The target is a protein from Entomomonas annotated as an N-methyl-D-aspartate receptor NMDAR2C subunit, possibly just one domain of it. The binder is a nanobody, numbered sequentially along its chain.

Target: MNLQTRWLNSCQQLGVSPDQTIFIKLVNYYSQPDRHYHTLQYLQECFCYFDLVKDQAEMSPIIEMALWFHDAIYNVRGHNNEQLSAQWAAECLQSLKVAQSIIDEVQQLILVTDHQTIPKTIDEKIIVDIDLAILGATPQRYAEYEQQIRKEYSWVPYFLYKKKRKDVLKSFIKRPTIYQTAKLFNLLEQQARDNLNRII

Starting nanobody: QVQLVESGGGLVQPGRSLRLSCAASGYPVQYYRMAWYRQAPGKQRELVASIRESGKTDYADSVKGRFTISRDNGKNTVYLQMNSLKPEDTAVYYCNVGNTNYWGQGTQVTVSS

Predicted structure:
Amino acid sequence: MNLQTRWLNSCQQLGVSPDQTIFIKLVNYYSQPDRHYHTLQYLQECFCYFDLVKDQAEMSPIIEMALWFHDAIYNVRGHNNEQLSAQWAAECLQSLKVAQSIIDEVQQLILVTDHQTIPKTIDEKIIVDIDLAILGATPQRYAEYEQQIRKEYSWVPYFLYKKKRKDVLKSFIKRPTIYQTAKLFNLLEQQARDNLNRII
Amino acid sequence: QVQLVESGGGLVQPGRSLRLSCAASGYPVQYYRMAWYRQAPGKQRELVASIRESGKTDYADSVKGRFTISRDNGKNTVYLQMNSLKPEDTAVYYCNVGNTNYWGQGTQVTVSS
């Protein structure tokens, strides 16, 4: 899938004319030199997983747009990346003349990817599951992901990084299920648990 | 601004047909789950039919084989074809996008002899 073509389609699905300036800014964010996992590859993987579950979505164009923006602002030292990404998404969508009620829905989907609230709607469950889909990747891709995340957090001393990483991964294993949608659960749940148990 | 406007209701005899229309603005209907709900006096609103982006449809058991949901993407309109109407189909019918809480006036369907 070509991301330029995807952007054109995403805007068409919202009923608005695409803006090339916004697309260039998105590409620049996902191309920042300190990004090793949260790159254009990550974005393409998110869209591939979304395409597998799209038939379950209530508001597919809103999830699509939230995926574009949800990690656009990503500072590993920061604490409000999702809020900043949601705010920037709102500014971009306002410039495209998207209705405010639709903008509010996009912002809500971005904010739920902070993983601090329990997703309530099917669309919230879909985007949260997509954000976690990497956990259920093939062992080879998961190992690559672990290296990529370590590089993004290279400023953290190894022993502290490993302790914090282990705590995060244990939090997923403790859940009754990692994935909340039937399709991604069936596809990814067992592999995710296998991947996480090898690290612990 | 986004809006859904229902029309096509009326008073009909049992066994007859009606076609409801939902004109949408702000939502290209081909990309959203669109649905018809109905609410009879004293009852909860219930799902009647839905159509997904893929074209996959779903129907309440009480209307299967009699009702058909469809859409016309060029007119940005969703339809509910209601055949073999029964008195228990009497209700206000509402169009809905994406299972939201936005409900308009709806369109009244009354089936009586």

The site combines helical target residues, including Q13, K54, D55, P61 and I102, with loop residues such as E58 and M59. All structures and binding effects here are computed, not measured.

## Y27Q+Y31F+E53R+Y102W

The binder's Y27 rests on target I102, Y31 lies against Q13 and P61, E53 touches K54 and hydrogen-bonds to S60, and Y102 has no steady partner. Together the mutations make predicted binding much weaker. The mutant has no reliable pose, and no single change can be blamed.

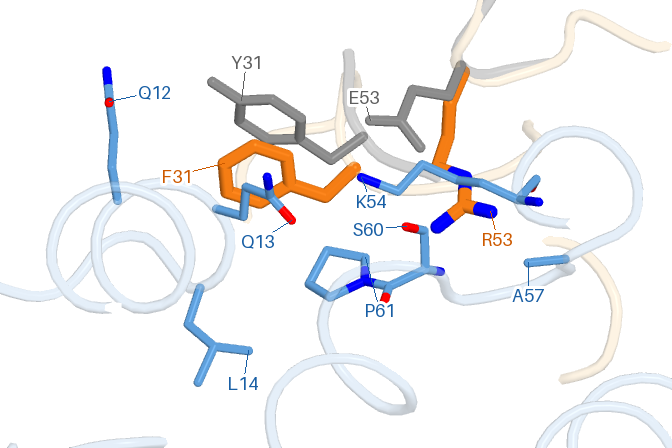
Y31F and E53R overlaid on the earlier pose near target Q13, K54, S60 and P61, with old side chains gray, new ones orange and target residues blue. Throughout, dashed lines are the polar contacts of just the one model drawn; the discussion ignores those that don't recur across predictions.

## P28I

P28, in the binder's CDR1, sits against target L14. Swapping in isoleucine is expected to leave a much weaker binder. It cannot be placed with confidence, so the contacts offer no explanation.

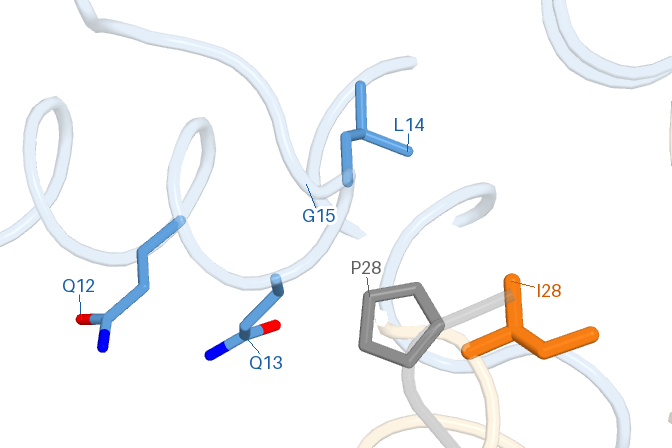
P28I overlaid on the earlier pose, beside target Q12 to G15.

## N99R

N99, in CDR3, only grazes target E58. The sequence containing N99R is predicted to bind more loosely. Arginine forms a salt bridge with E58 and new contacts appear elsewhere, but CDR2 loses a hydrogen bond to target D55 and its contact with K54. The binder may be shifting at CDR2's expense.

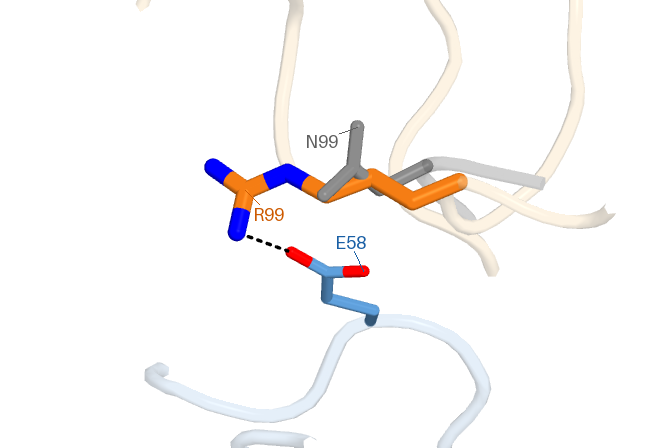
N99R beside target E58.

## Y32P

The binder's Y32 covers target M59 and P61. With Y32P, the model binds less readily. Proline reaches only M59, and although binder Y27 now meets both residues, E53 loses target K54 and S60. The aromatic ring probably helps seat the neighbouring loops.

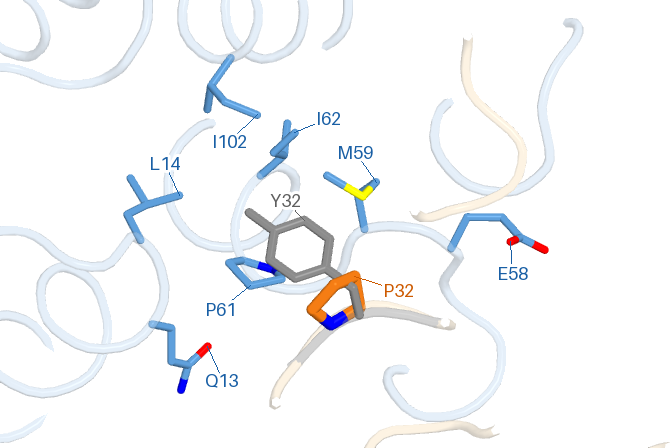
Y32P near target M59, P61 and I62.

## N99Y

Tyrosine now replaces the binder's N99, at the fringe of target E58. The prediction: a much worse binder. No dependable pose emerges; taken with arginine, this suggests little room for a large side chain.

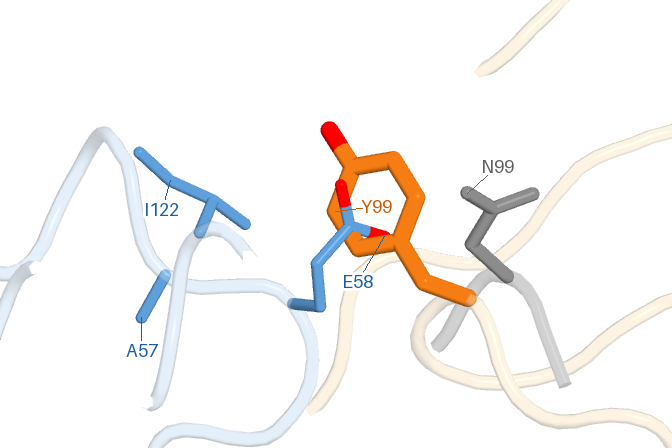
N99Y overlaid on the earlier pose, near target A57, E58 and I122.

## R33H+E53S+T100R+Y102E

The binder's R33 holds target E58 through a backbone hydrogen bond and a salt bridge. E53 meets target K54 and S60, T100 touches M59, and Y102 has no regular contact. These mutations make computed binding far weaker. The pose is uncertain, and their effects cannot be separated.

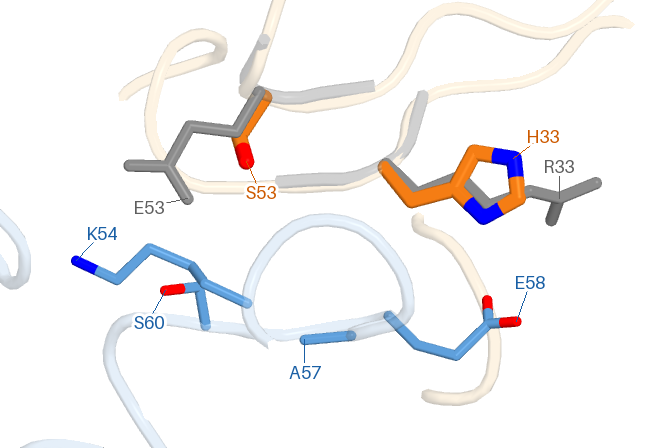
E53S and R33H overlaid on the earlier pose, near target K54, E58 and S60.

## Y31L

Y31, in CDR1, lies across target Q13 and P61. Swapping in leucine should, by the prediction, leave a far weaker binder. No convincing complex forms, perhaps because leucine lacks the broad, flat face of a ring.

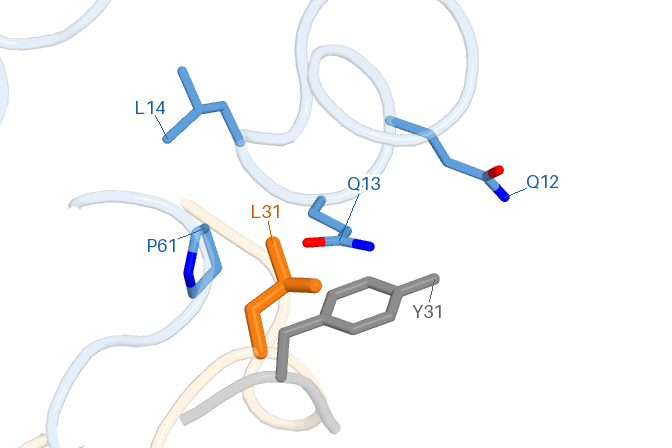
Y31L overlaid on the earlier pose, near target Q13 and P61.

## E53Q

E53, in CDR2, leans on target K54 and hydrogen-bonds to S60. The sequence containing E53Q is predicted to bind more tightly and becomes the best design so far. Glutamine hydrogen-bonds to the backbone of target K54 and A57. Its amide can donate to carbonyls as glutamate cannot, and shedding a negative charge near target D55 and E58 probably helps too.

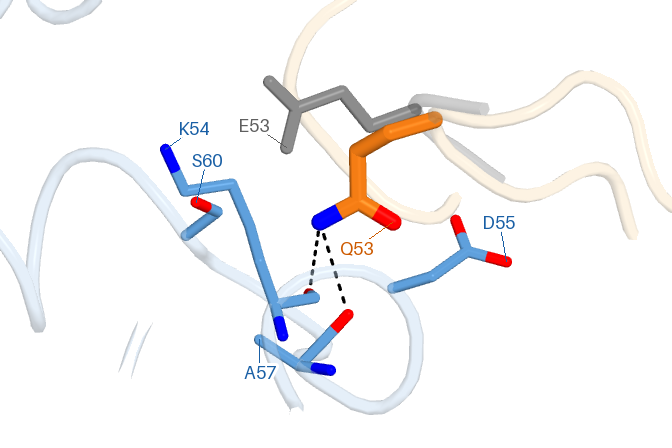
E53Q among target K54, D55, A57 and S60.

## Y102F

The binder's Y102, in CDR3, makes no lasting contact. With Y102F added to E53Q, the model binds about as before, and the mutation is not kept. Phenylalanine also stays clear of the target, so the hydroxyl seems dispensable.

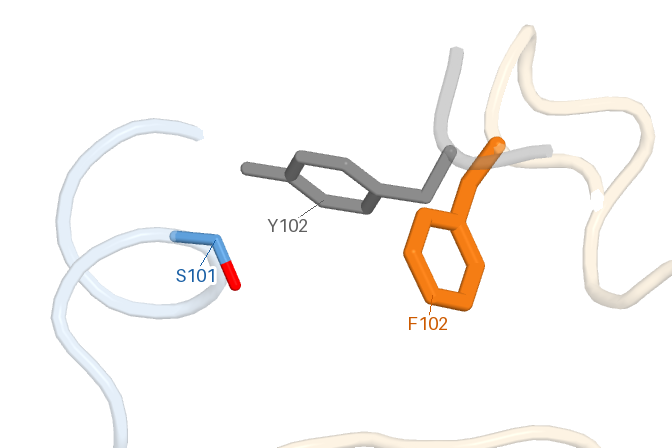
Y102F near target S101.

## Y31V

Valine replaces the binder's Y31, the ring against target Q13 and P61. The computed result: a much worse binder. Again there is no trustworthy pose, suggesting that a small hydrophobic group cannot span this surface.

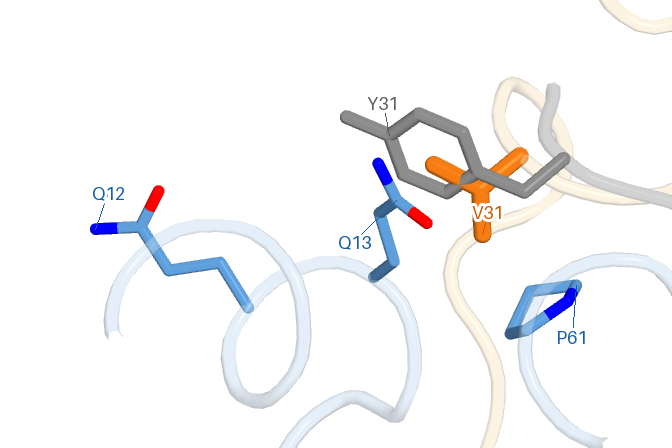
Y31V overlaid on the earlier pose, near target Q12, Q13 and P61.

## R52S

R52, in CDR2, lies along target D55 and hydrogen-bonds to the backbone of D55 and Q56. R52S makes predicted binding much weaker. Serine does hydrogen-bond to D55, but the backbone bonds go, and binder V2 leaves target I102. Arginine's reach and positive charge likely both matter on this acidic stretch.

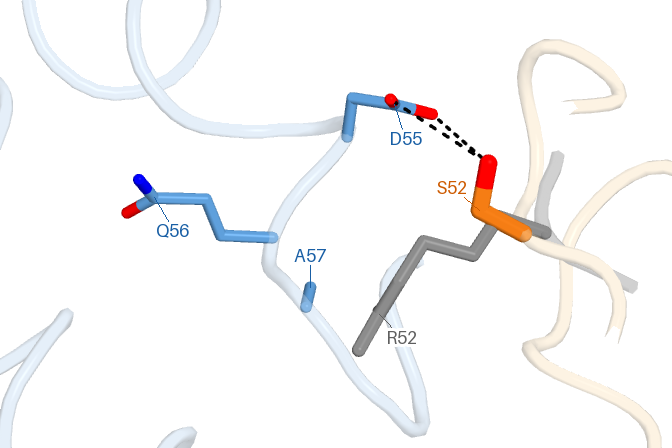
R52S beside target D55, Q56 and A57.

## G98S

G98, in CDR3, just brushes target E58 and M59. Swapping in serine is expected to leave a far weaker binder. Serine gains a hydrogen bond and close contact with E58, so the contacts do not explain the loss. The loop may need glycine's small size or backbone freedom.

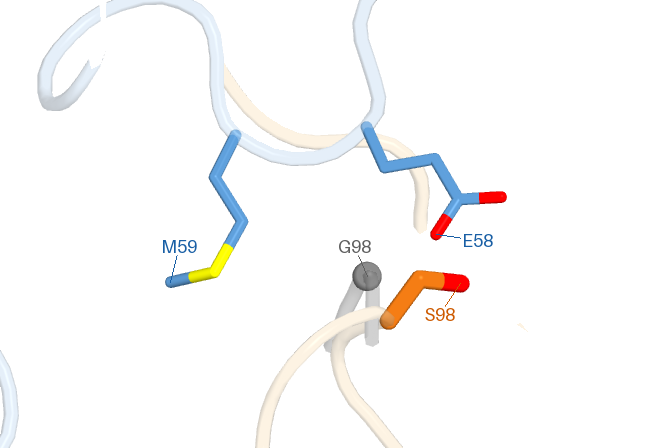
G98S beside target E58 and M59.

## P28I with Q53 present

In the best design so far, the binder's P28 only skims target Q12 to G15. This time the sequence containing P28I is predicted to bind more tightly, and the mutation is carried forward with E53Q. Isoleucine settles against target G15, where the lack of a side chain may leave it room. The same mutation fared badly alongside E53, so its value appears to depend on the background.

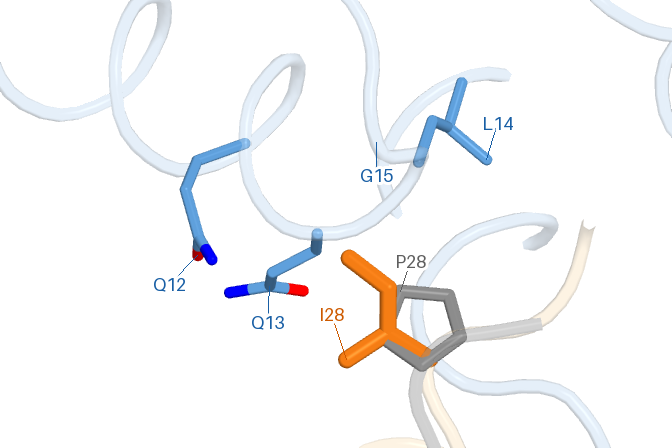
P28I beside target Q12 to G15.

## Y31L+R33H+R52K+Q53W

Here the binder's Y31 meets target Q13 and P61, R33 holds E58, R52 grips D55 and Q56, and Q53 touches K54 and bonds to S60. With all four replaced, the model binds much less readily. The pose is unresolved. Y31L was damaging alone and might suffice, so we learn little about the others.

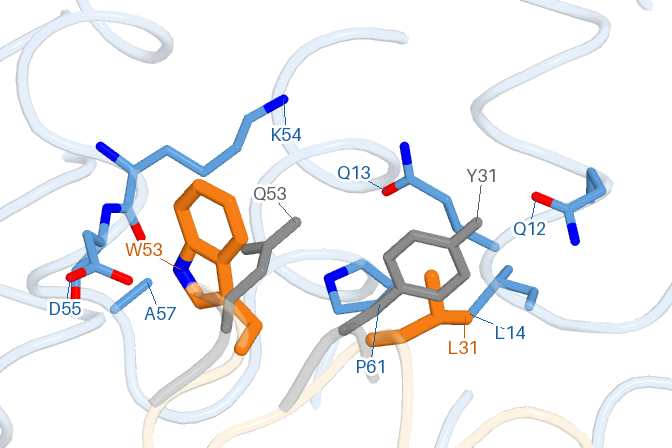
Y31L and Q53W overlaid on the earlier pose, near target Q13, K54, D55 and P61.

## Y31R

Arginine takes the place of the binder's Y31, against target Q13 and P61. The prediction: a far worse binder. It finds no settled pose. Together with leucine and valine, this suggests that neither length nor hydrophobicity substitutes for the ring.

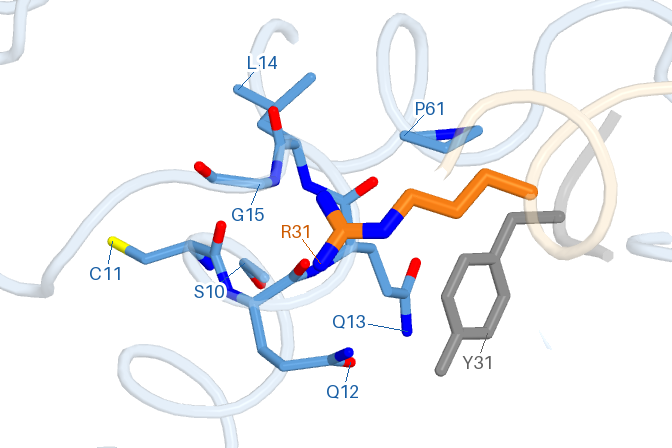
Y31R overlaid on the earlier pose, near target Q13, L14 and P61.

## R33L+T57I+T100R+Y102N

The binder's R33 lies against target E58, bonded backbone to backbone, and T100 touches M59. T57 and Y102 have no steady partners. These mutations make predicted binding stronger, and all are kept.

L33 preserves the contacts with E58, while I57 and N102 stay off the target. R100 retains M59, lies against E105 and forms salt bridges with target E58, E105 and D123. Matching this acidic cluster is a plausible source of the gain, but no mutant isolates T100R, and it also appeared in an unfavorable combination.

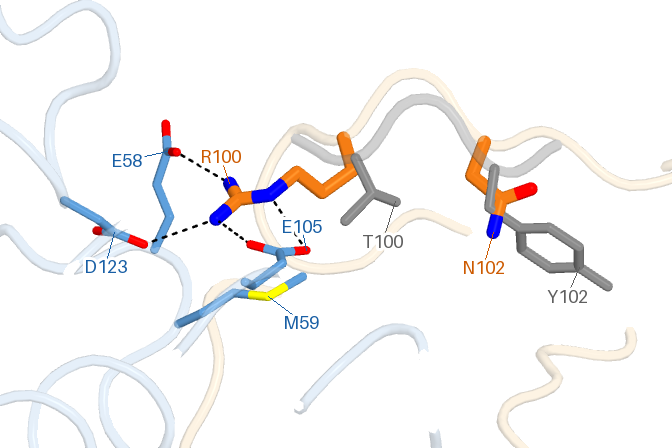
T100R and Y102N, with target E58, M59, E105 and D123.

## The resulting design

The best design overall carries P28I+R33L+E53Q+T57I+T100R+Y102N. It is predicted to bind far better than the starting nanobody, with a confidently modelled interface.

Final nanobody: QVQLVESGGGLVQPGRSLRLSCAASGYIVQYYLMAWYRQAPGKQRELVASIRQSGKIDYADSVKGRFTISRDNGKNTVYLQMNSLKPEDTAVYYCNVGNRNNWGQGTQVTVSS

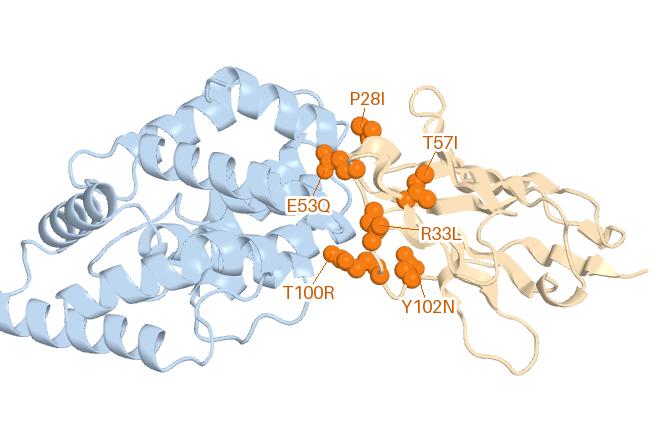
The final complex, with the target pale blue, the binder pale orange and the mutated side chains as orange spheres.

## What this target wants

The predictions favor tyrosines at binder positions 31 and 32, covering target Q13, M59 and P61, with V2 and Y27 against target I102. In CDR2 they favor arginine at 52 along target D55 and a neutral amide at 53. Isoleucine at 28 helps once Q53 is present.

Binder position 33 bonds to target E58 through its backbone and, in the final combination, need not be charged. Arginine at 100 appears well placed for the acidic cluster, while binder positions 57 and 102 make no steady contact.

The predictions argue against losing the rings at binder positions 31 and 32, shortening R52, or enlarging G98 or N99. A new bond to target E58 is not enough: at both 98 and 99 it comes with weaker predicted binding.